# Fitting a helical minibinder to a beta-barrel surface

The surface this binder covers combines an exposed strand edge, a hydrophobic patch, a stretch of helix and neighboring loops, with positively charged arginines along one flank. It belongs to an Oryza protein, the Retrovirus-related Pol polyprotein from transposon TNT 1-94-like beta-barrel domain-containing protein.

The target sequence, possibly one domain of that protein: MASSASWPALGVSPEEAGKGKWYIATAATNHMTNDKSLISDLKPVADGRNIIADGNGAGLKVQGRGAVNTETVVLPAEVWYVPEIDENLVSVDQLNELGLSISIGRGVCTVTRVSDGSVVGKARRSGGVYEVEFLKVPLN

The starting design, a 78-residue minibinder: QRFYGMSREGLLAELARAEEIFERRRNESPPSHEDFAYLFELFEALDELFDEGEISEEEYEEINRRLQALFDEVLRRN

Modelled complex:
């Protein structure tokens, strides 16, 4: 069962969350955005796919998938378009599956490619959540 | 903030308790998002104690290493 749509990264009140920002999410199976304009090559997802939200059986619609390629955030595949989600989310599970490690300390979450130790991303804690400063996930 | 105002000794006790609980649960159930949230709160408490001058840099790094090991274990089992 997927964890709730209410992720620990969403502990910040809506008034404090910035529009268009990305947050590290430990409960999300996929990267997600509510902004269709960020997704290139938007493609349909399997019919009727929902993610499980907080509460019994309610779900948010996944309405597309693709890549994100912005100045500060590059997620080359499998970002879901979920218009009803409150924030853009980076999935720790997807990063881990791609051989990227995540370390946390001194208010910073650092994403490192395990194969060569290079830093590919950084997020900084603000109000109990980690807001991405940059994240450039490599294609391989 | 779940652990606001936690003492150095309180953080060490909570960390030891977390390590014991995760060891006992090792093969019984998968981790949940509540485990991640709990660990994030401990990372925050550690940072607050360090910023307040309550723990040394050496203590910070040792506690951080232990927390990171728990986080990595929860992530691997997720």
């Amino acid at each position: 069962m997927a964890s709730s749509a209410s992720w620990p990264a969403l502990g910040v009140s809506p008034e404090e969350a910035g529009k268009g920002k990305w947050y590290i999410a430990t409960a999300a199976t996929n990267h997600m955005t509510n902004d269709k304009s960020l997704i290139s090559d938007l493609k349909p997802v399997a019919d009727g796919r929902n993610i499980i939200a907080d509460g019994n059986g309610a779900g948010l619609k996944v309405q597309g998938r693709g890549a994100v390629n912005t100045e500060t955030v590059v997620l080359p595949a499998e970002v879901w378009y979920v218009p009803e989600i409150d924030e853009n989310l980076v999935s720790v599970d997807q990063l881990n599956e791609l051989g990227l490690s995540i370390s946390i300390g001194r208010g910073v979450c650092t994403v490192t490619r395990v194969s060569d130790g290079s830093v590919v991303g950084k997020a900084r804690r603000s109000g109990g959540v980690y807001e991405v400063e940059f994240l450039k996930v490599p294609l391989n | 903030q779940r652990f606001y105002g936690m003492s150095r000794e309180g953080l060490l006790a909570e960390l030891a308790r977390a390590e014991e609980i995760f060891e006992r649960r090792r093969n019984e159930s998968p981790p949940s998002h509540e485990d991640f949230a709990y660990l994030f709160e401990l990372f925050e408490a550690l940072d607050e104690l360090f910023d307040e001058g309550e723990i040394s840099e050496e203590e910070y790094e040792e506690i951080n290493r232990r927390l990171q090991a728990l986080f990595d274990e929860v992530l691997r089992r997720n």

The binder meets the target mainly through its helices 2 and 3. Each candidate makes one replacement in the best design so far, called the reference, and is compared with it. All structures and effects on binding here are computed predictions, not measurements.

## The strand edge and the rim of the site

What happens with N64K, which puts lysine in place of an asparagine in the binder's helix 3?

Result: Predicted binding is reduced. Asn64 hydrogen-bonds to the backbone of target Ile104, whereas lysine rests against target Gly105. The binder shifts, and its Glu61 loses a salt bridge to target Arg106. A short amide probably suits this strand backbone better than a long, charged chain.

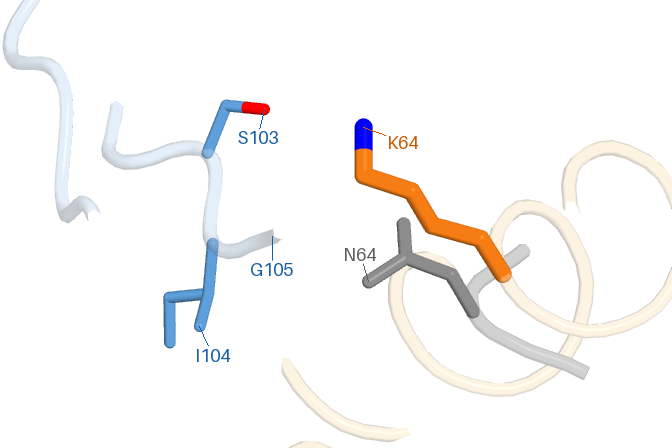
N64K beside target Ser103, Ile104 and Gly105, with the old side chain gray, the new one orange and target residues blue. Here and below, any dashes link polar atoms that lie close in one sampled model; the text goes by what most predictions agree on, which may be fewer bonds.

How does the binder respond to E44G, which removes a glutamate side chain from helix 2?

Result: Predicted binding is improved, and E44G enters the reference. Glu44 lies against target Arg125, which glycine hardly reaches, and binder Asp47 also loses its salt bridge to that arginine. These losses do not explain the gain. One possibility is that an acid is unwelcome here, in an already acidic stretch of helix.

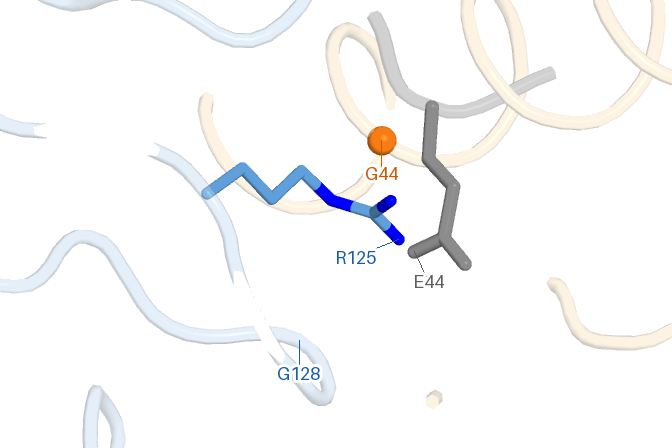
E44G with target Arg125 and Gly128.

What about A37E, which swaps alanine for glutamate earlier in helix 2?

Result: Predicted binding is essentially unchanged, so Ala37 stays. Both side chains only graze target Thr26, and the added charge apparently finds no partner.

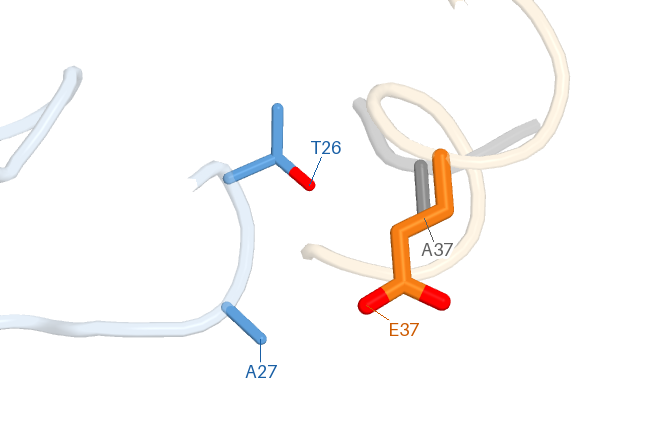
A37E near target Thr26 and Ala27.

## The hydrophobic patch and its bordering strand

What does Q68W, glutamine to tryptophan in helix 3, do?

Result: Predicted binding is sharply reduced. Gln68 hydrogen-bonds to the backbone of target Ile102 and Ile104 and lies against Ser103 between them. With tryptophan, the binder cannot be placed reliably, so its new contacts are unknown. The ring may be too bulky to sit so near the strand.

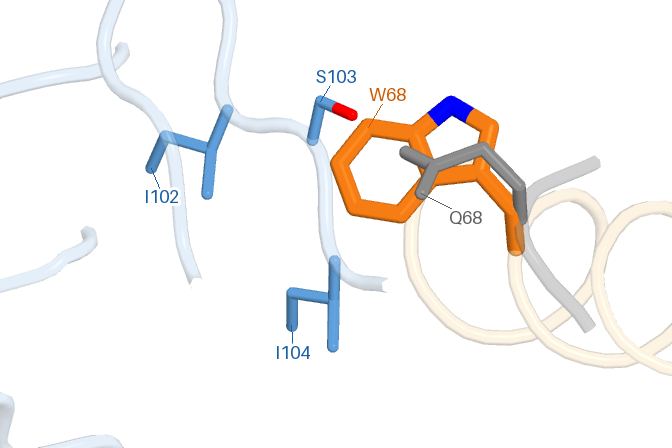
Q68W with target Ile102, Ser103 and Ile104.

How does F43I fare, trading phenylalanine for isoleucine in helix 2?

Result: This candidate has greatly reduced predicted binding. Both residues contact target Ile104, so the contacts alone do not account for it. A flat ring may fill the space in a way that the shorter, branched isoleucine cannot, although both are hydrophobic.

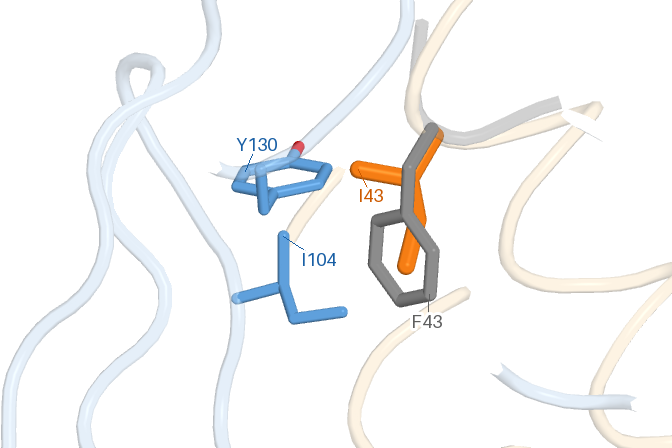
F43I beside target Ile104 and Tyr130.

One helical turn away, what follows from F40E, phenylalanine to glutamate?

Result: Predicted binding is reduced. Phe40 nestles among target Ile24, Thr26, Ile104 and Tyr130, while glutamate only brushes target Thr26 and Gly128. The binder shifts: its Phe71 gains contact with target Thr26, and its Leu75 meets target Val92 but loses a backbone hydrogen bond to target Asn96. A carboxylate, which prefers water, is probably a poor cover for this largely nonpolar patch.

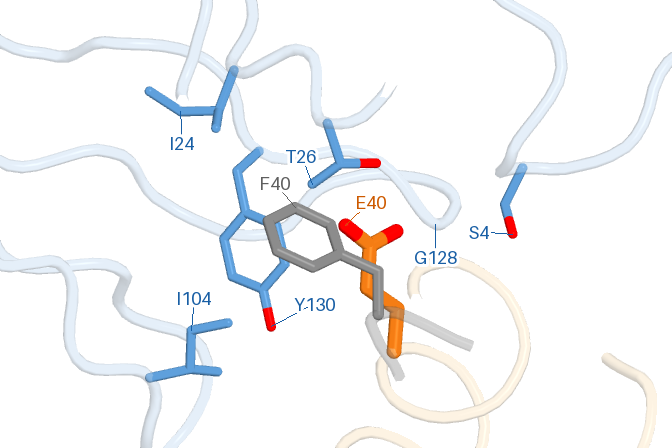
F40E with target residues including Ile24, Thr26, Ile104, Gly128 and Tyr130.

And F40H, which puts histidine at the same position?

Result: Here predicted binding is strongly reduced. Histidine keeps the contact with target Tyr130 and hydrogen-bonds to the backbone of target Gly128, but gives up the target's Ile24, Thr26 and Ile104. The new bond from this smaller, more polar ring seems not to repay the lost hydrophobic coverage.

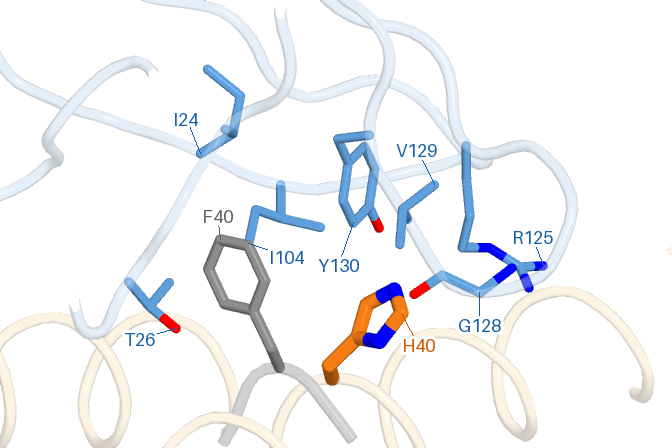
F40H with target residues including Ile24, Thr26, Ile104, Gly128 and Tyr130.

Back on helix 3, what is the effect of Q68Y, glutamine to tyrosine?

Result: The replacement leaves predicted binding greatly reduced. Where glutamine bonds to the target's strand backbone, tyrosine yields no trustworthy arrangement of the complex. As with tryptophan, crowding by a large ring is a plausible cause.

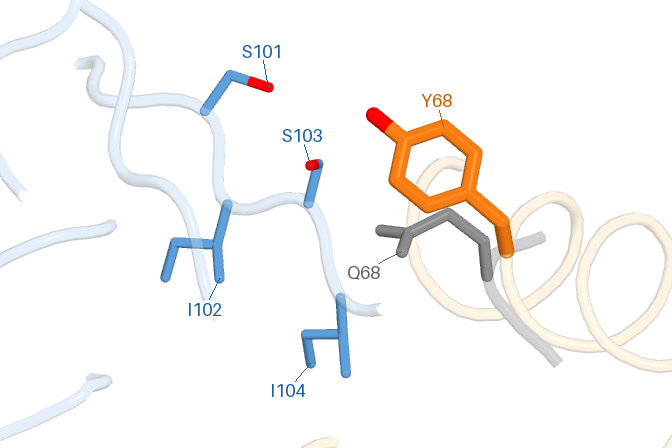
Q68Y alongside target Ser101, Ile102, Ser103 and Ile104.

What comes of F71G, phenylalanine to glycine further along helix 3?

Result: Predicted binding is reduced by a wide margin. Phe71 presses against target Ile102 and Ile104, whereas glycine makes no lasting contact. Binder Leu75 and Asn78 pick up target Ile102 and Asn96, respectively, but binder His33 and Phe36 lose target Ala27 and Thr26. Removing the ring likely leaves hydrophobic surface uncovered, and flexible glycine may also loosen the helix.

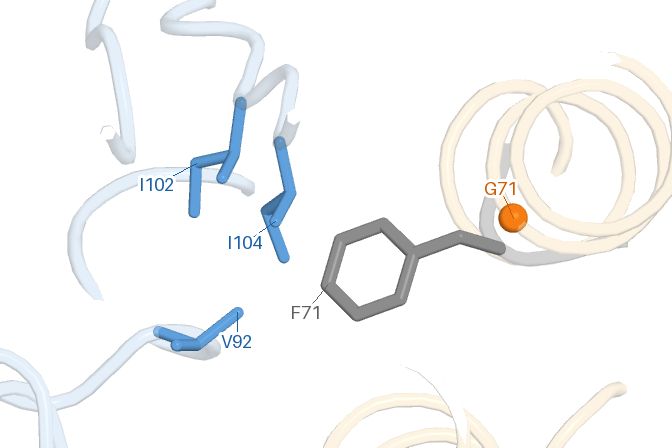
F71G with target Val92, Ile102 and Ile104.

## The arginine flank and the face of helix 3

Does E48D, which shortens an acidic side chain in helix 2 by one carbon, make a difference?

Result: Predicted binding is improved, and E48D joins E44G in the reference. Both glutamate and aspartate form a salt bridge with target Arg125, while elsewhere binder Phe71 loses contact with target Ile104. The shorter acid may hold the bridge with less freedom to give up, though the contacts do not establish a cause.

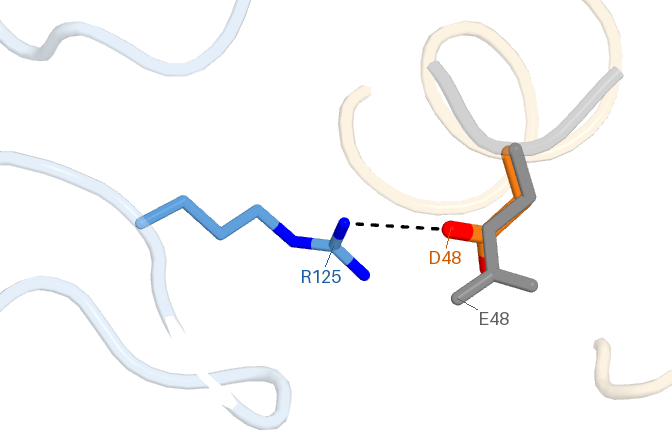
E48D beside target Arg125.

What happens with Q68S, which places a small serine in helix 3?

Result: Predicted binding is about the same, and the reference keeps Gln68. Serine gives up the hydrogen bonds to the target backbone and only skims target Ile104, while binder His33 loses contact with target Thr26. Those bonds therefore look dispensable, which supports bulk as the problem with the aromatic replacements.

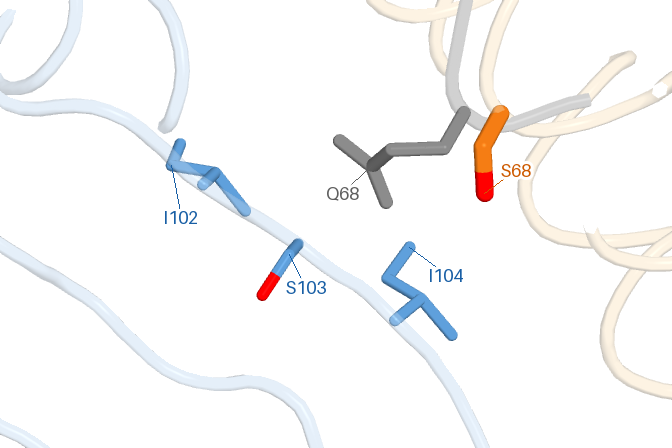
Q68S with target Ile102, Ser103 and Ile104.

How does Y60W, tyrosine to tryptophan early in helix 3, turn out?

Result: Predicted binding is severely reduced. Tyr60 both lies against target Arg106 and hydrogen-bonds to its backbone. Tryptophan touches target Gly105 and Arg106 without making that bond, and binder His33 loses target Thr26. Tyrosine's particular shape and the hydroxyl at its tip probably suit this loop.

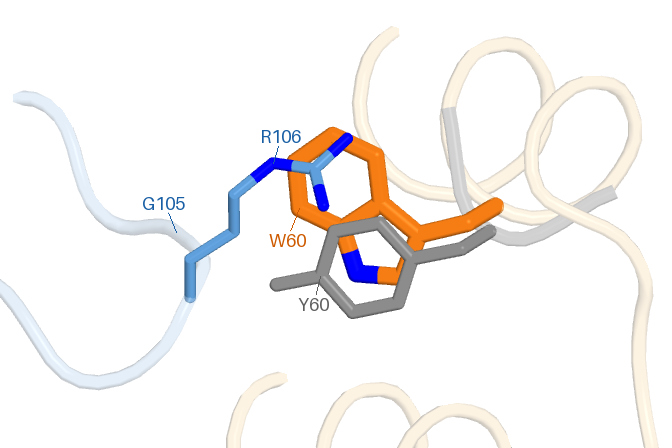
Y60W next to target Gly105 and Arg106.

What does F71R, phenylalanine to arginine in helix 3, bring?

Result: It brings greatly reduced predicted binding. Phe71 contacts target Ile102 in this reference, but the arginine candidate has no dependable modelled position on the target. Together with F71G, this suggests a need for nonpolar bulk that a long, charged chain cannot meet.

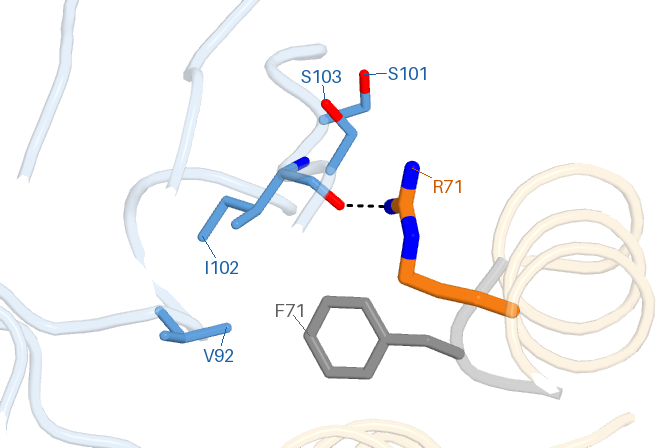
F71R with target Val92, Ser101, Ile102 and Ser103.

What if G44D installs aspartate in place of the glycine in helix 2?

Result: Predicted binding is reduced, so Gly44 stays. Glycine scarcely meets target Arg125, while aspartate leans on it and forms a salt bridge, so the added contacts do not explain the decline. Repulsion from nearby binder acids is one possible cost, consistent with glycine outperforming glutamate here too.

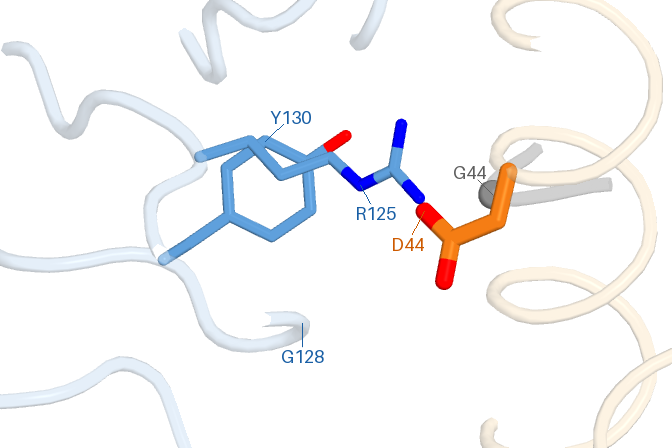
G44D with target Arg125, Gly128 and Tyr130.

## The binder's N-terminus and its contact helices

At the start of the binder chain, what does Q1S, glutamine to serine, do?

Result: Predicted binding is practically unchanged, and Gln1 is retained. Glutamine makes only glancing contact with target Arg125, Gly127 and Gly128, and serine makes none consistently. This loop position seems to contribute little.

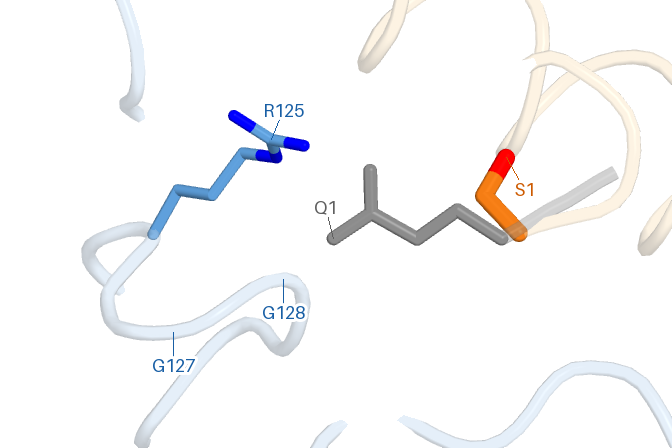
Q1S near target Arg125, Gly127 and Gly128.

How does Q68W in helix 3 behave now that the reference includes E48D?

Result: Once again, predicted binding is sharply reduced. Glutamine's defined fit along target Ile102 to Ile104 gives way to an uncertain placement of the binder. The replacement in helix 2 apparently makes no room for a large ring here.

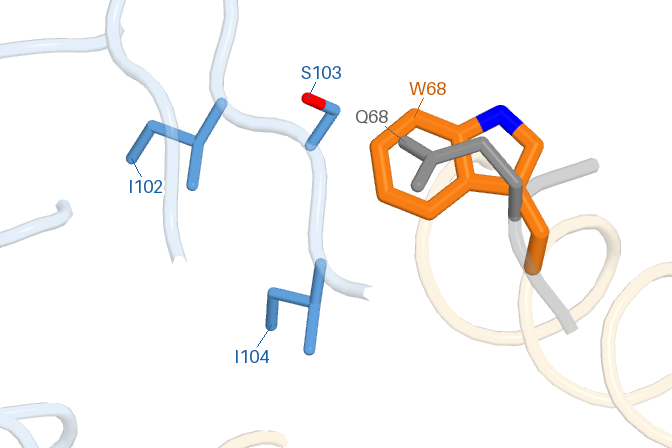
Q68W shown with target Ile102, Ser103 and Ile104.

What follows from F36I, phenylalanine to isoleucine early in helix 2?

Result: This candidate shows improved predicted binding and becomes the reference. Phe36 contacts target Thr26 and Val92, and isoleucine keeps only Thr26. Meanwhile, binder His33 gains a hydrogen bond to the backbone of target Ala27, and binder Leu75 takes up target Val92. The smaller side chain may let other residues settle more closely onto the target.

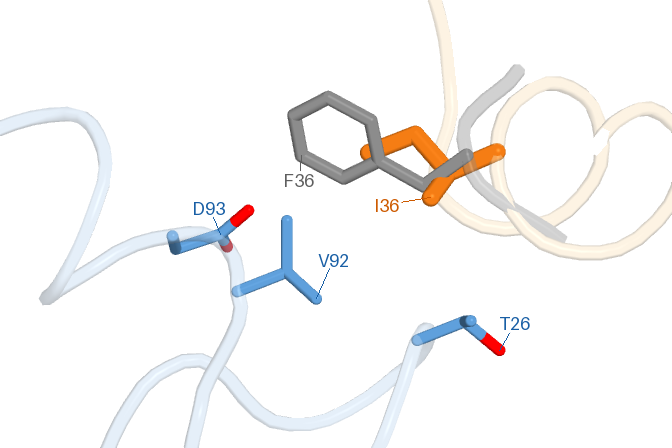
F36I with target Thr26, Val92 and Asp93.

Does E34D, glutamate to aspartate near the start of helix 2, make a difference?

Result: Predicted binding stays roughly level, and Glu34 remains. Neither acid engages the target consistently, so side-chain length probably matters little here.

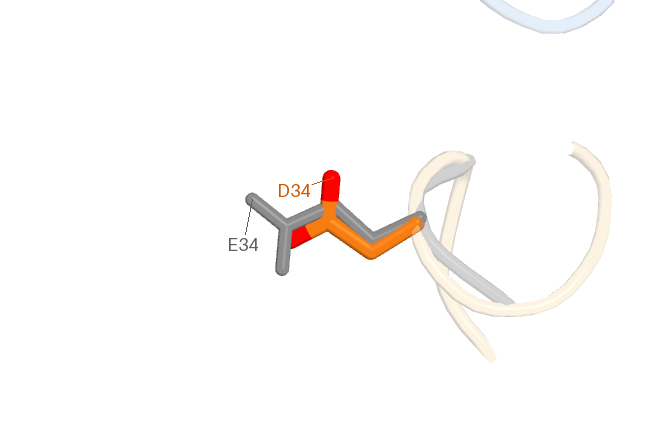
E34D, with no target residue near enough to be drawn.

What is the effect of D47S, aspartate to serine later in helix 2?

Result: Predicted binding is reduced. Asp47 sits against target Arg106 and hydrogen-bonds to the backbone of Arg106 and Gly107, whereas serine only grazes target Gly107 and Arg125. Binder His33 also gains target Thr29 but loses target Thr26 and its bond to target Ala27. A carboxylate readily accepts hydrogen bonds from backbone NH groups, and serine is probably too short to stand in for it.

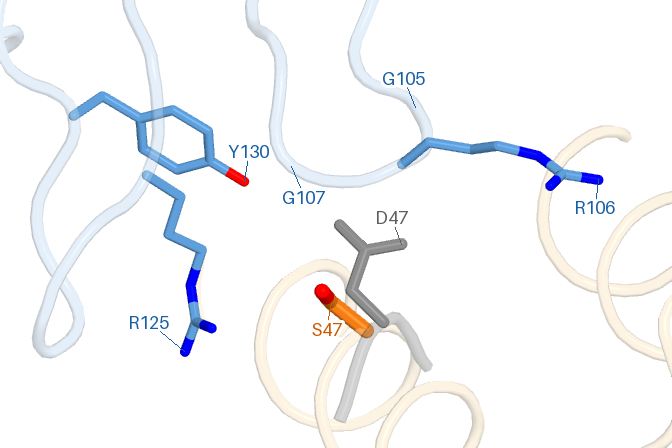
D47S with target Gly105, Arg106, Gly107, Arg125 and Tyr130.

## The whole interface

The best design carries F36I, E44G and E48D. Its predicted binding is greatly improved over the start, and its interface is modelled with confidence.

Its sequence: QRFYGMSREGLLAELARAEEIFERRRNESPPSHEDIAYLFELFGALDDLFDEGEISEEEYEEINRRLQALFDEVLRRN

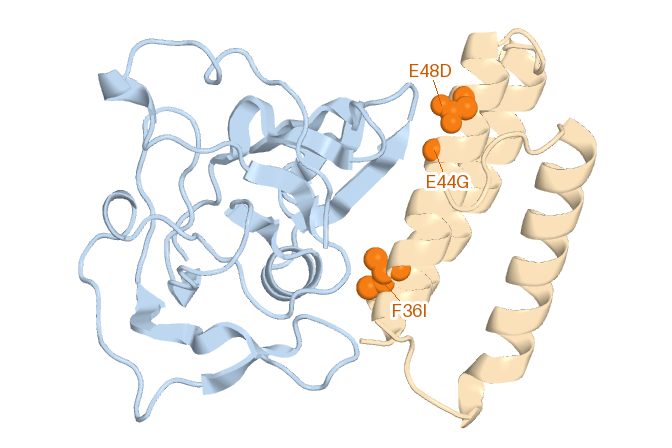
The final complex, with the target pale blue, the binder pale orange and side chains that differ from the start as orange spheres.

Against this target, the predictions favor an aromatic center. Binder Phe40 covers target Ile24, Thr26, Val92, Ile104 and Tyr130, while binder Phe43 meets target Ile104 and binder Phe71 meets target Ile102. Shape appears to matter along with hydrophobicity, since isoleucine is preferred to phenylalanine at binder position 36 but strongly disfavored at 43.

Around that center, they favor polar groups that reach the target's backbone: the carboxylate of Asp47, the hydroxyl of Tyr60 and the amide of Asn64. Near target Arg125, the preferred binder combination is a short acid at 48 and glycine at 44. Binder position 68 accepts glutamine or serine, and the replacements tried at 1, 34 and 37 matter little. Binder His33, Glu61 and Leu75 also make modelled contacts, but their preferences are untested.

The predictions argue against polar or charged residues at binder position 40, glycine or arginine at 71, and large rings at 68. They also disfavor giving up the hydrogen bonds to the target backbone from 47, 60 and 64, or placing an acid at 44, even one that forms a salt bridge.